Biochemist: The target is a bacterial SnoaL-like domain-containing protein: MNRLDNPILQVLEGYTAAVWAKDVHAFVALYDRDAVIFDMWGTWSYNGIASWRAMAEGWFGSLGADRVIVDFSEAQTMAAADLAVIHAFATYKAVDANGQELRAMDNRLTMTLRQQADGWKIVHQHTSSPIEAGTAQVIFRR

The starting design is an 84-residue minibinder: MSLEEKKALKRKIIKKIEKLINEDFSIEERHEILDEIMEVLEKIGAANMFEGQIEYLKGIKNSEEFKKNAKDLLENFEIYAAFR

Predicted structure:
Amino acid sequence: MNRLDNPILQVLEGYTAAVWAKDVHAFVALYDRDAVIFDMWGTWSYNGIASWRAMAEGWFGSLGADRVIVDFSEAQTMAAADLAVIHAFATYKAVDANGQELRAMDNRLTMTLRQQADGWKIVHQHTSSPIEAGTAQVIFRR
Amino acid sequence: MSLEEKKALKRKIIKKIEKLINEDFSIEERHEILDEIMEVLEKIGAANMFEGQIEYLKGIKNSEEFKKNAKDLLENFEIYAAFR
């Protein structure tokens, strides 16, 4: 599917671009003001965009000269009227200023989106990685 | 918490895990260091993420096995730190 022809999948392209740019404003603009986010990284939930903005400020600010490439694969959409769901695999790669890979991880992502006057906005996001039962380790590679 | 405080706490966690990998400790000393790691993880809001893996490490008696699993903890924490 051509992502330029699917405005719902264009939200994923916006996500990739905003993370690469370390642009908090562009990143948060993808989300509805009242979005609820179930993130995998220890915080039980983010309720509303103020707390999610604070997360992005901390994350992007901590990167220094490093950047993160986000690639979505096997993305699928289901849409009816002004409501859509995306699920996908996401690969995150942290790279240094020379483009050298430092760390990488995979996780699974589900987004619920609603069409608003200014485009499709994320109203709910859920990310996870599996946990290995024996060691309680997160499994970061698909 | 300020950005600089969070970065310092992340480095502190990394250094403590590196000690477990690179040095030899009694079982009691390992548990003390793991408890210190958990305290810092609580300060940065990551305790829930790593609690199970820390408890798994506490159950390991063999030094080589312990160090191998401490390396897994370091790798997982460095991934966390790169993406949050």

Where do they meet?

Structural biologist: All structures and effects here are computed rather than measured, with each effect coming from a comparison of predicted interfaces. The binder's helix 4 supplies much of the contact. Its Phe83 sits among target residues including Trp59, Val68, Tyr92 and Met105, and its Glu78 pairs with target Arg103. Just beyond the helix, binder Arg84 reaches target Asp39. Helix 3 lies against target loops bearing Trp41, Gln137 and Phe140, while helix 1 meets a target helix at Gly58, Gly61 and Ser62.

Biochemist: Call the best binder so far the incumbent, and make each mutant from it. What does p.Phe83Arg do in helix 4?

Structural biologist: It is predicted to weaken binding greatly. The phenyl ring rests in largely hydrophobic surroundings, and with arginine there is no reliable placement of the binder. New contacts are therefore unknown, but burying a charge there is probably costly.

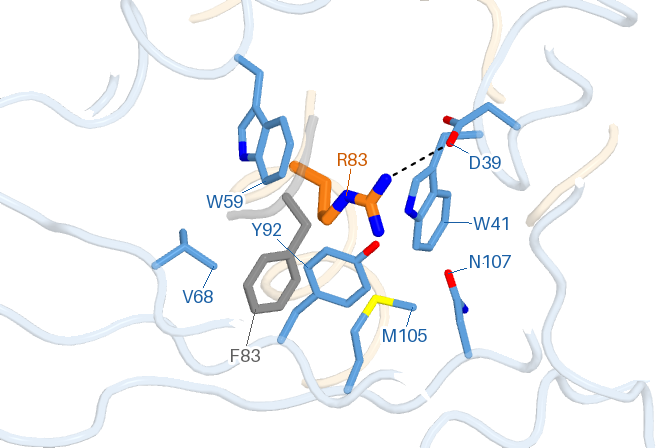
Binder p.Phe83Arg near target Trp59, Val68, Tyr92 and Met105, with the old side chain gray, the new one orange and target residues blue. Dashes in these pictures mark polar contacts in a single prediction; the text follows the consensus of the predictions, so the two can differ.

Biochemist: What about p.Asn48Gln, p.Ala82Trp, p.Phe83Val and p.Arg84Met together?

Structural biologist: That mutant is expected to be a much weaker binder. In the incumbent, Asn48 on helix 3 only grazes target Gly42, whereas positions 82 to 84 engage target Trp59, Arg103 and Asp39, among others. No trustworthy complex emerges, and the blame cannot be assigned to any one replacement.

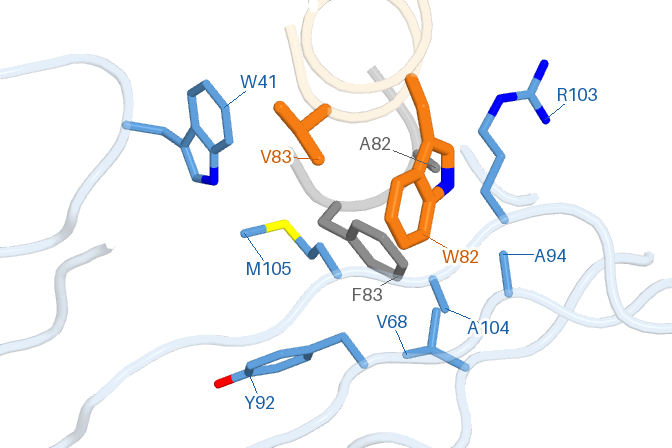
Binder p.Phe83Val and p.Ala82Trp with target Val68, Tyr92, Arg103 and Met105.

Biochemist: And p.Asn76Ser, in helix 4?

Structural biologist: This replacement is predicted to strengthen binding, so Ser76 is carried forward. Both asparagine and serine lie against target Phe140, which leaves the gain unexplained by contacts. The smaller side chain may simply fit more easily beside the ring.

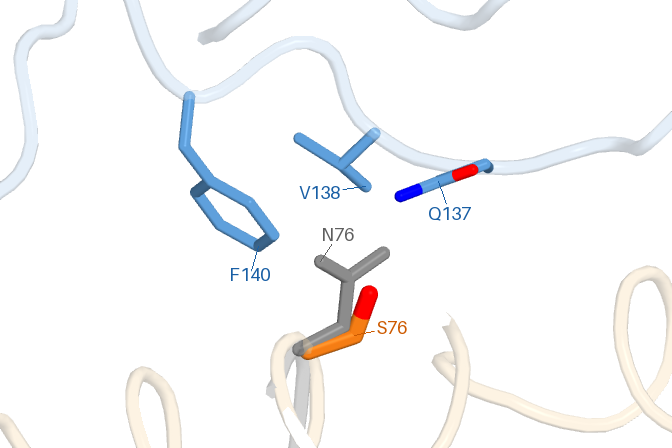
Binder p.Asn76Ser beside target Gln137, Val138 and Phe140.

Biochemist: How does p.Phe83Val fare alone?

Structural biologist: It is expected to give a far weaker binder. Valine touches target Trp41 and Met105 and makes a backbone hydrogen bond to Trp59, but loses the ring's contacts with target Val68, Tyr92, Ala94 and their neighbours. Being hydrophobic seems insufficient: a short, branched side chain cannot fill the same space.

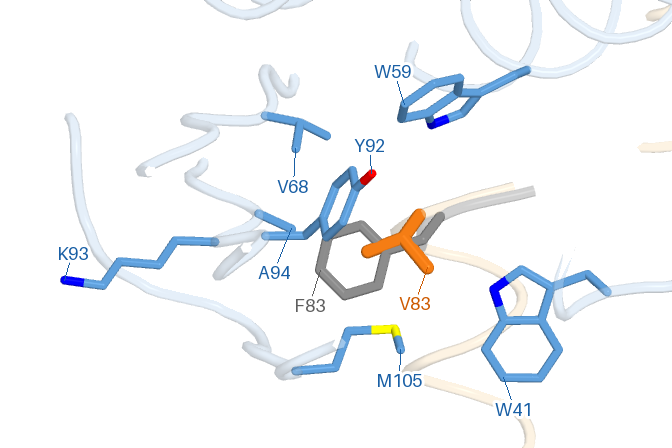
Binder p.Phe83Val among target Trp41, Trp59, Tyr92 and Met105.

Biochemist: Suppose we combine p.Gln53Asn, p.Asp72His, p.Phe83Tyr and p.Arg84Ile.

Structural biologist: The set is predicted to weaken binding sharply. Binder Gln53 and Asp72, on helices 3 and 4, normally touch target Gln137, but the mutant's arrangement is too uncertain to read. Tyrosine brings a hydroxyl to a hydrophobic site and isoleucine cannot form a salt bridge; either might contribute.

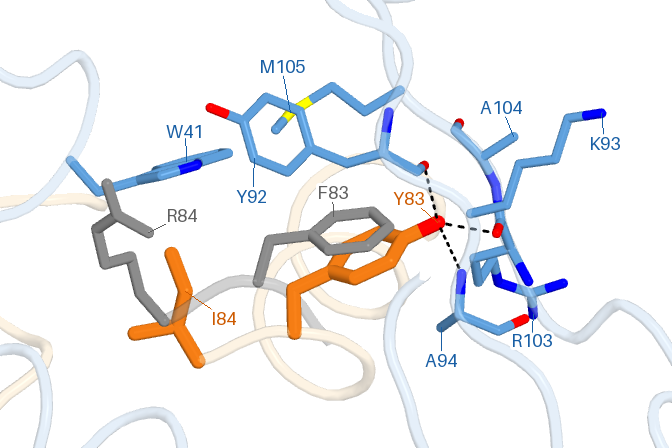
Binder p.Phe83Tyr and p.Arg84Ile with target Trp41, Tyr92 and Met105.

Biochemist: Over in helix 1, what follows from p.Leu3Glu?

Structural biologist: The mutant is expected to be a weaker binder. Leucine covers target Gly58 and Gly61, while glutamate keeps only Gly61, and binder Lys7 loses target Ser62. Glycines leave a flat patch on a helix, which plausibly suits a nonpolar side chain better than a carboxylate.

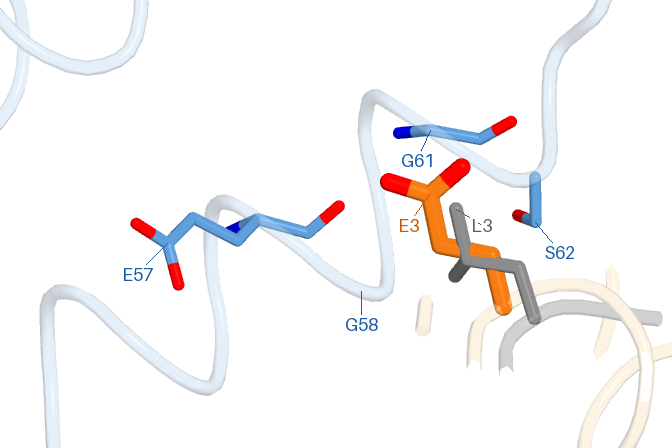
Binder p.Leu3Glu opposite target Glu57, Gly58, Gly61 and Ser62.

Biochemist: What does p.Met49Arg do in helix 3?

Structural biologist: It is predicted to weaken binding. Arginine touches target Trp41 and Val138 just as methionine does, so the partners alone offer no explanation. I suspect these nonpolar neighbours compensate poorly for taking water away from a charged group.

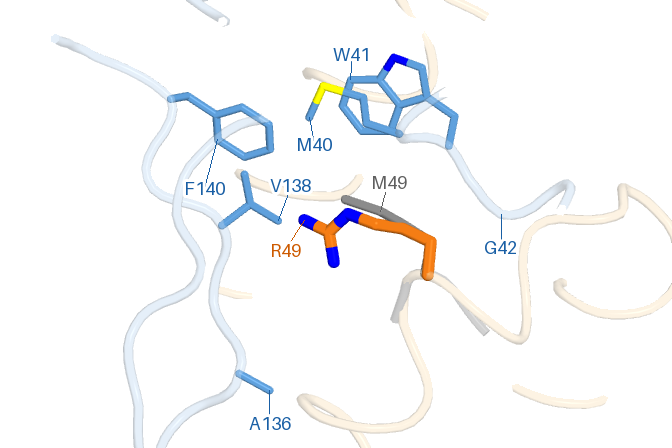
Binder p.Met49Arg near target Trp41, Val138 and Phe140.

Biochemist: And p.Arg84Ile by itself, at the binder's C terminus?

Structural biologist: A much weaker binder is expected. Arginine forms a salt bridge with target Asp39 and lies along Trp41 and Met55; isoleucine retains only Trp41. Helix 1 is affected too: binder Leu3 trades target Gly58 and Gly61 for Ser62, which binder Lys7 loses. Arg84 may thus help seat the whole binder.

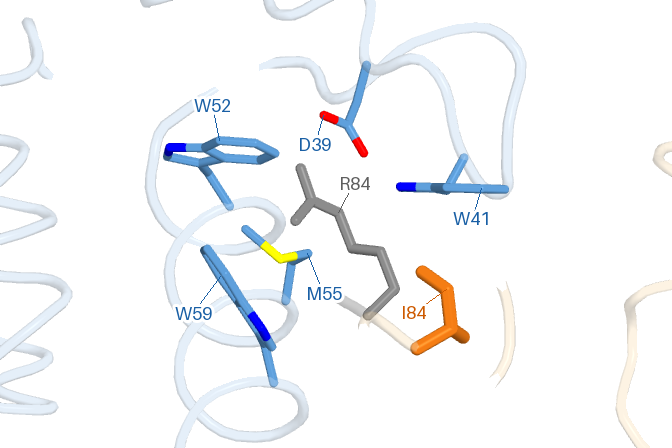
Binder p.Arg84Ile with target Asp39, Trp41 and Met55.

Biochemist: Take p.Tyr56Val, p.Ser76Arg, p.Glu78Asp and p.Tyr80Arg as a group.

Structural biologist: Together they are predicted to weaken binding substantially. On helix 3, Val56 gives up the tyrosine's contacts with target Gly134 and Thr135. On helix 4, Arg76 adds hydrogen bonds to target Gln137 and the Val138 backbone, Asp78 keeps the salt bridge to target Arg103, and Arg80 still meets target Trp41. Binder Asn48 and Asp72 lose target Gly42 and Gln137, respectively. The added hydrogen bonds apparently fail to offset the costs, though no single cause is isolated.

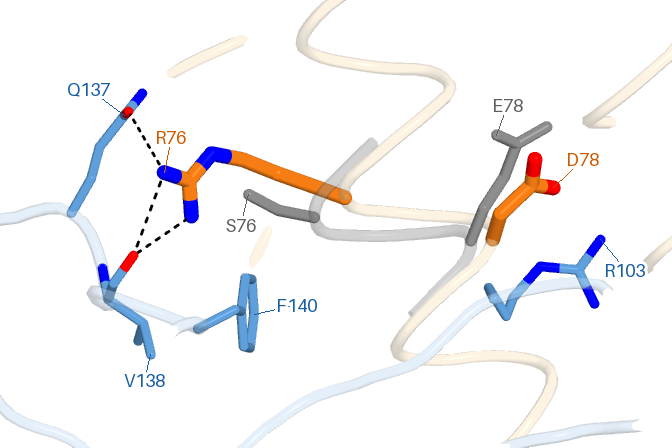
Binder p.Ser76Arg and p.Glu78Asp with target Arg103, Gln137, Val138 and Phe140.

Biochemist: What happens with p.Ser76Asp?

Structural biologist: This mutant is expected to be a weaker binder than the incumbent. Aspartate stays against target Phe140 and adds a hydrogen bond to Gln137, while binder Met49 picks up target Met40, so lost contacts are not the explanation. Extra bulk or a negative charge beside the aromatic ring may cost more than the bond returns.

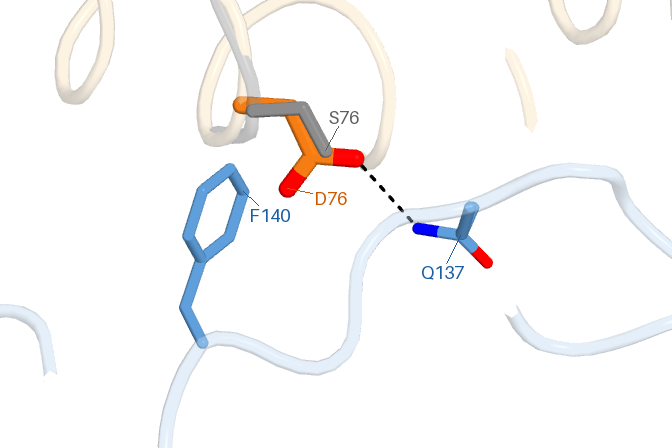
Binder p.Ser76Asp beside target Gln137 and Phe140.

Biochemist: How about p.Leu3Gln, p.Met49Leu, p.Gln53Leu and p.Ile79Ser?

Structural biologist: That combination is predicted to weaken binding severely. On helix 4, Ile79 rests against target Met105 and Phe140; serine loses Met105, although it touches target Trp41 and hydrogen-bonds to Arg103. Binder Gln3 loses target Gly58, Leu49 exchanges target Val138 for Gly42, and Leu53 has no lasting partner. Binder Tyr56 also leaves its target loop. New contacts appear elsewhere, but poorer hydrophobic packing across several positions may outweigh them.

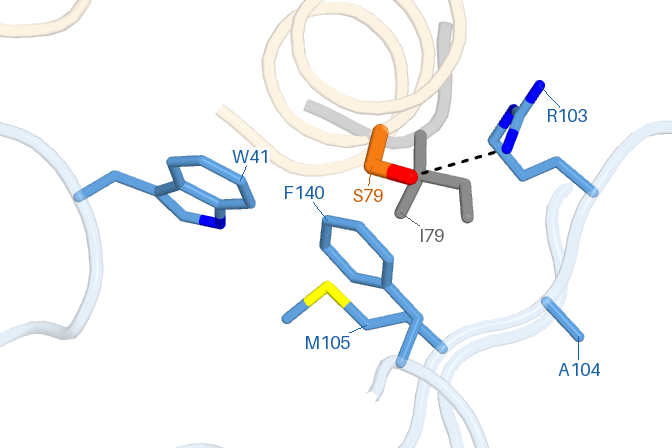
Binder p.Ile79Ser among target Trp41, Arg103, Met105 and Phe140.

Biochemist: What is the effect of p.Tyr56Phe?

Structural biologist: Predicted binding is essentially unchanged, and the incumbent stays. Either ring lies on target Gly134 and Thr135, suggesting that the hydroxyl contributes little.

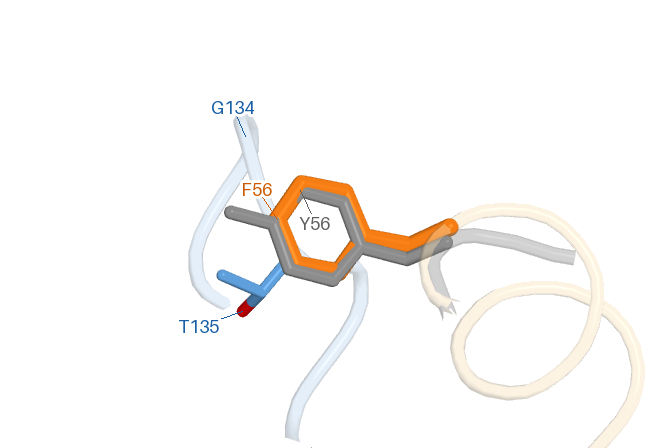
Binder p.Tyr56Phe against target Gly134 and Thr135.

Biochemist: And of p.Glu78Gln?

Structural biologist: The mutant is expected to bind about as well as the incumbent, which keeps Glu78. Glutamine still lies against target Arg103, with a hydrogen bond in place of the salt bridge. A neutral polar partner appears sufficient here.

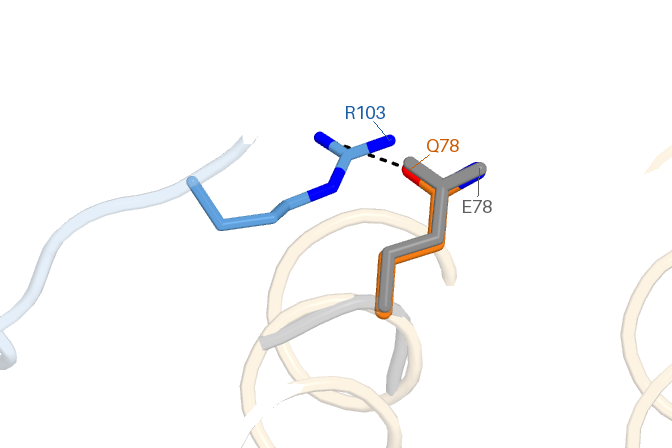
Binder p.Glu78Gln next to target Arg103.

Biochemist: Where does p.Arg84Phe leave us?

Structural biologist: With what is expected to be a far weaker binder. Like isoleucine, phenylalanine keeps target Trp41 but loses Asp39 and Met55, and the binder's helix 1 contacts shift in the same way. A rigid ring seems a poor substitute for a long, flexible chain with a charged tip.

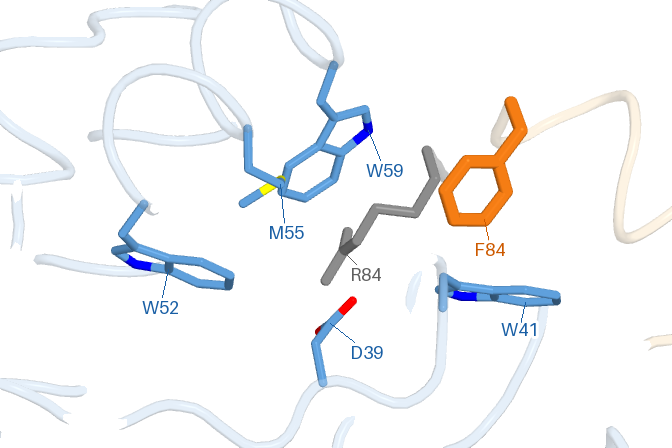
Binder p.Arg84Phe near target Asp39, Trp41 and Met55.

Biochemist: How does p.Leu3Lys compare with the incumbent?

Structural biologist: It is predicted to weaken binding. Lysine keeps target Gly61 but not Gly58, and binder Lys7 again parts from target Ser62, although binder Ile79 gains target Trp41. Since both charges fare worse than leucine, the patch probably prefers a nonpolar residue.

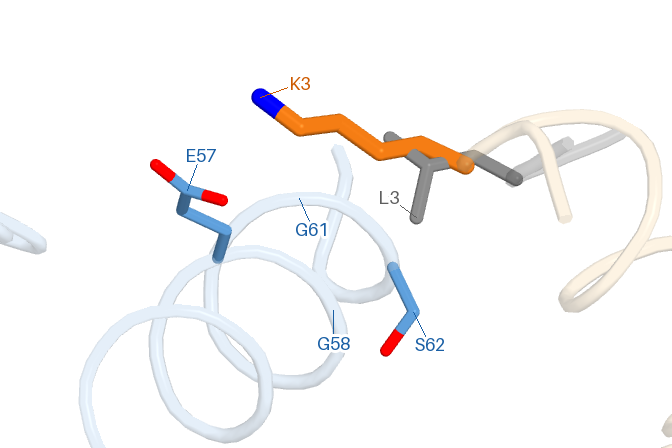
Binder p.Leu3Lys opposite target Gly58, Gly61 and Ser62.

Biochemist: What about p.Met49Phe?

Structural biologist: This mutant is expected to be a stronger binder and becomes the incumbent, carrying Phe49 along with Ser76. Phenylalanine preserves the contacts with target Trp41 and Val138 and also reaches Met40 and Phe140. A broad aromatic face likely fills the nonpolar space between these loops better, which fits arginine's poor showing here.

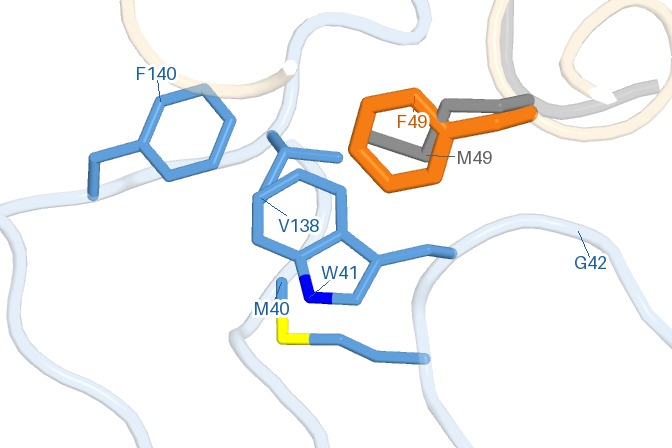
Binder p.Met49Phe among target Met40, Trp41, Val138 and Phe140.

Biochemist: Now consider p.Leu3Ile, p.Tyr56Phe, p.Asn69Tyr and p.Ala82Met.

Structural biologist: They are predicted to strengthen binding, and all four pass into the incumbent. Met82 keeps alanine's backbone hydrogen bond to target Trp59 and its contact with Arg103, while extending to target Ala94 and Leu102. Binder Ile3 touches only target Gly61, Phe56 keeps the same partners, and position 69 on helix 4 merely brushes target Thr135 before and after. The added hydrophobic packing of Met82 is a plausible contributor, but no mutant tests it alone.

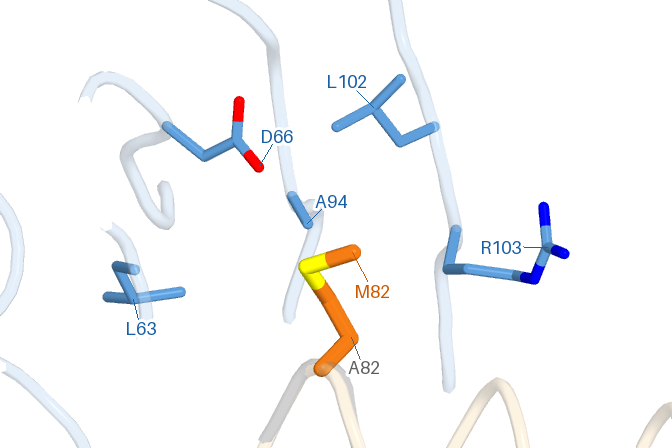
Binder p.Ala82Met near target Ala94, Leu102 and Arg103.

Biochemist: What does p.Arg84Met do on its own?

Structural biologist: It is predicted to weaken binding, so Arg84 stays. Methionine holds on to target Trp41 and Met55, and binder Ser76 regains a contact with target Phe140, but the salt bridge to target Asp39 is gone. The penalty is milder than for isoleucine or phenylalanine, albeit against a different incumbent. I infer that both arginine's reach and its charge matter.

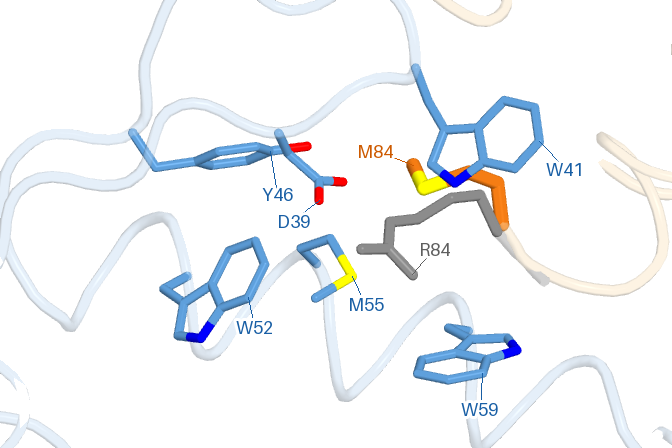
Binder p.Arg84Met with target Asp39, Trp41 and Met55.

Biochemist: Which design comes out best overall?

Structural biologist: The one carrying p.Leu3Ile, p.Met49Phe, p.Tyr56Phe, p.Asn69Tyr, p.Asn76Ser and p.Ala82Met. Its interface is predicted with confidence, and it is expected to be a much stronger binder than the starting design. Its sequence is: MSIEEKKALKRKIIKKIEKLINEDFSIEERHEILDEIMEVLEKIGAANFFEGQIEFLKGIKNSEEFKKYAKDLLESFEIYAMFR

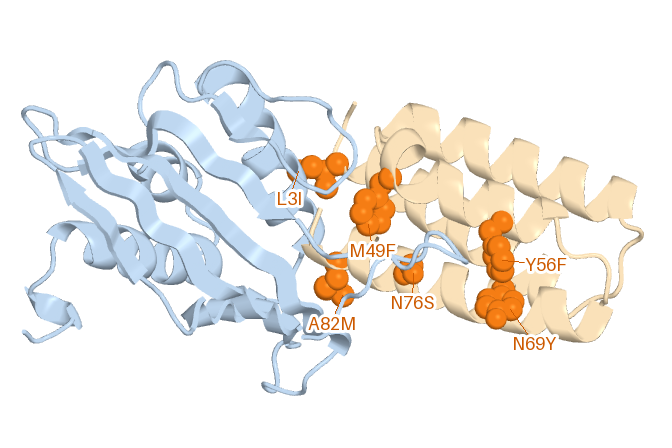
The whole final complex, with the target pale blue, the binder pale orange and side chains that differ from the start as orange spheres.

Biochemist: So what does this target want from a binder?

Structural biologist: The predictions favor an anchor at the binder's C terminus: Phe83 in the hydrophobic site around target Val68, Tyr92 and Met105, and Arg84 stretching past target Trp41 and Met55 to Asp39. They also favor an aromatic ring at binder position 49 and a small, neutral serine at 76. Methionine at 82, isoleucine at 79 and a ring at 56 look useful, though that evidence comes from combined replacements. Position 3 seems to prefer an aliphatic side chain, while 78 accepts glutamate or glutamine opposite target Arg103.

They disfavor charge at binder positions 3, 49, 76 and 83, shrinking Phe83, and trading Arg84 for a nonpolar residue. On this surface, close hydrophobic packing and the salt bridge to target Asp39 appear to count for more than extra hydrogen bonds.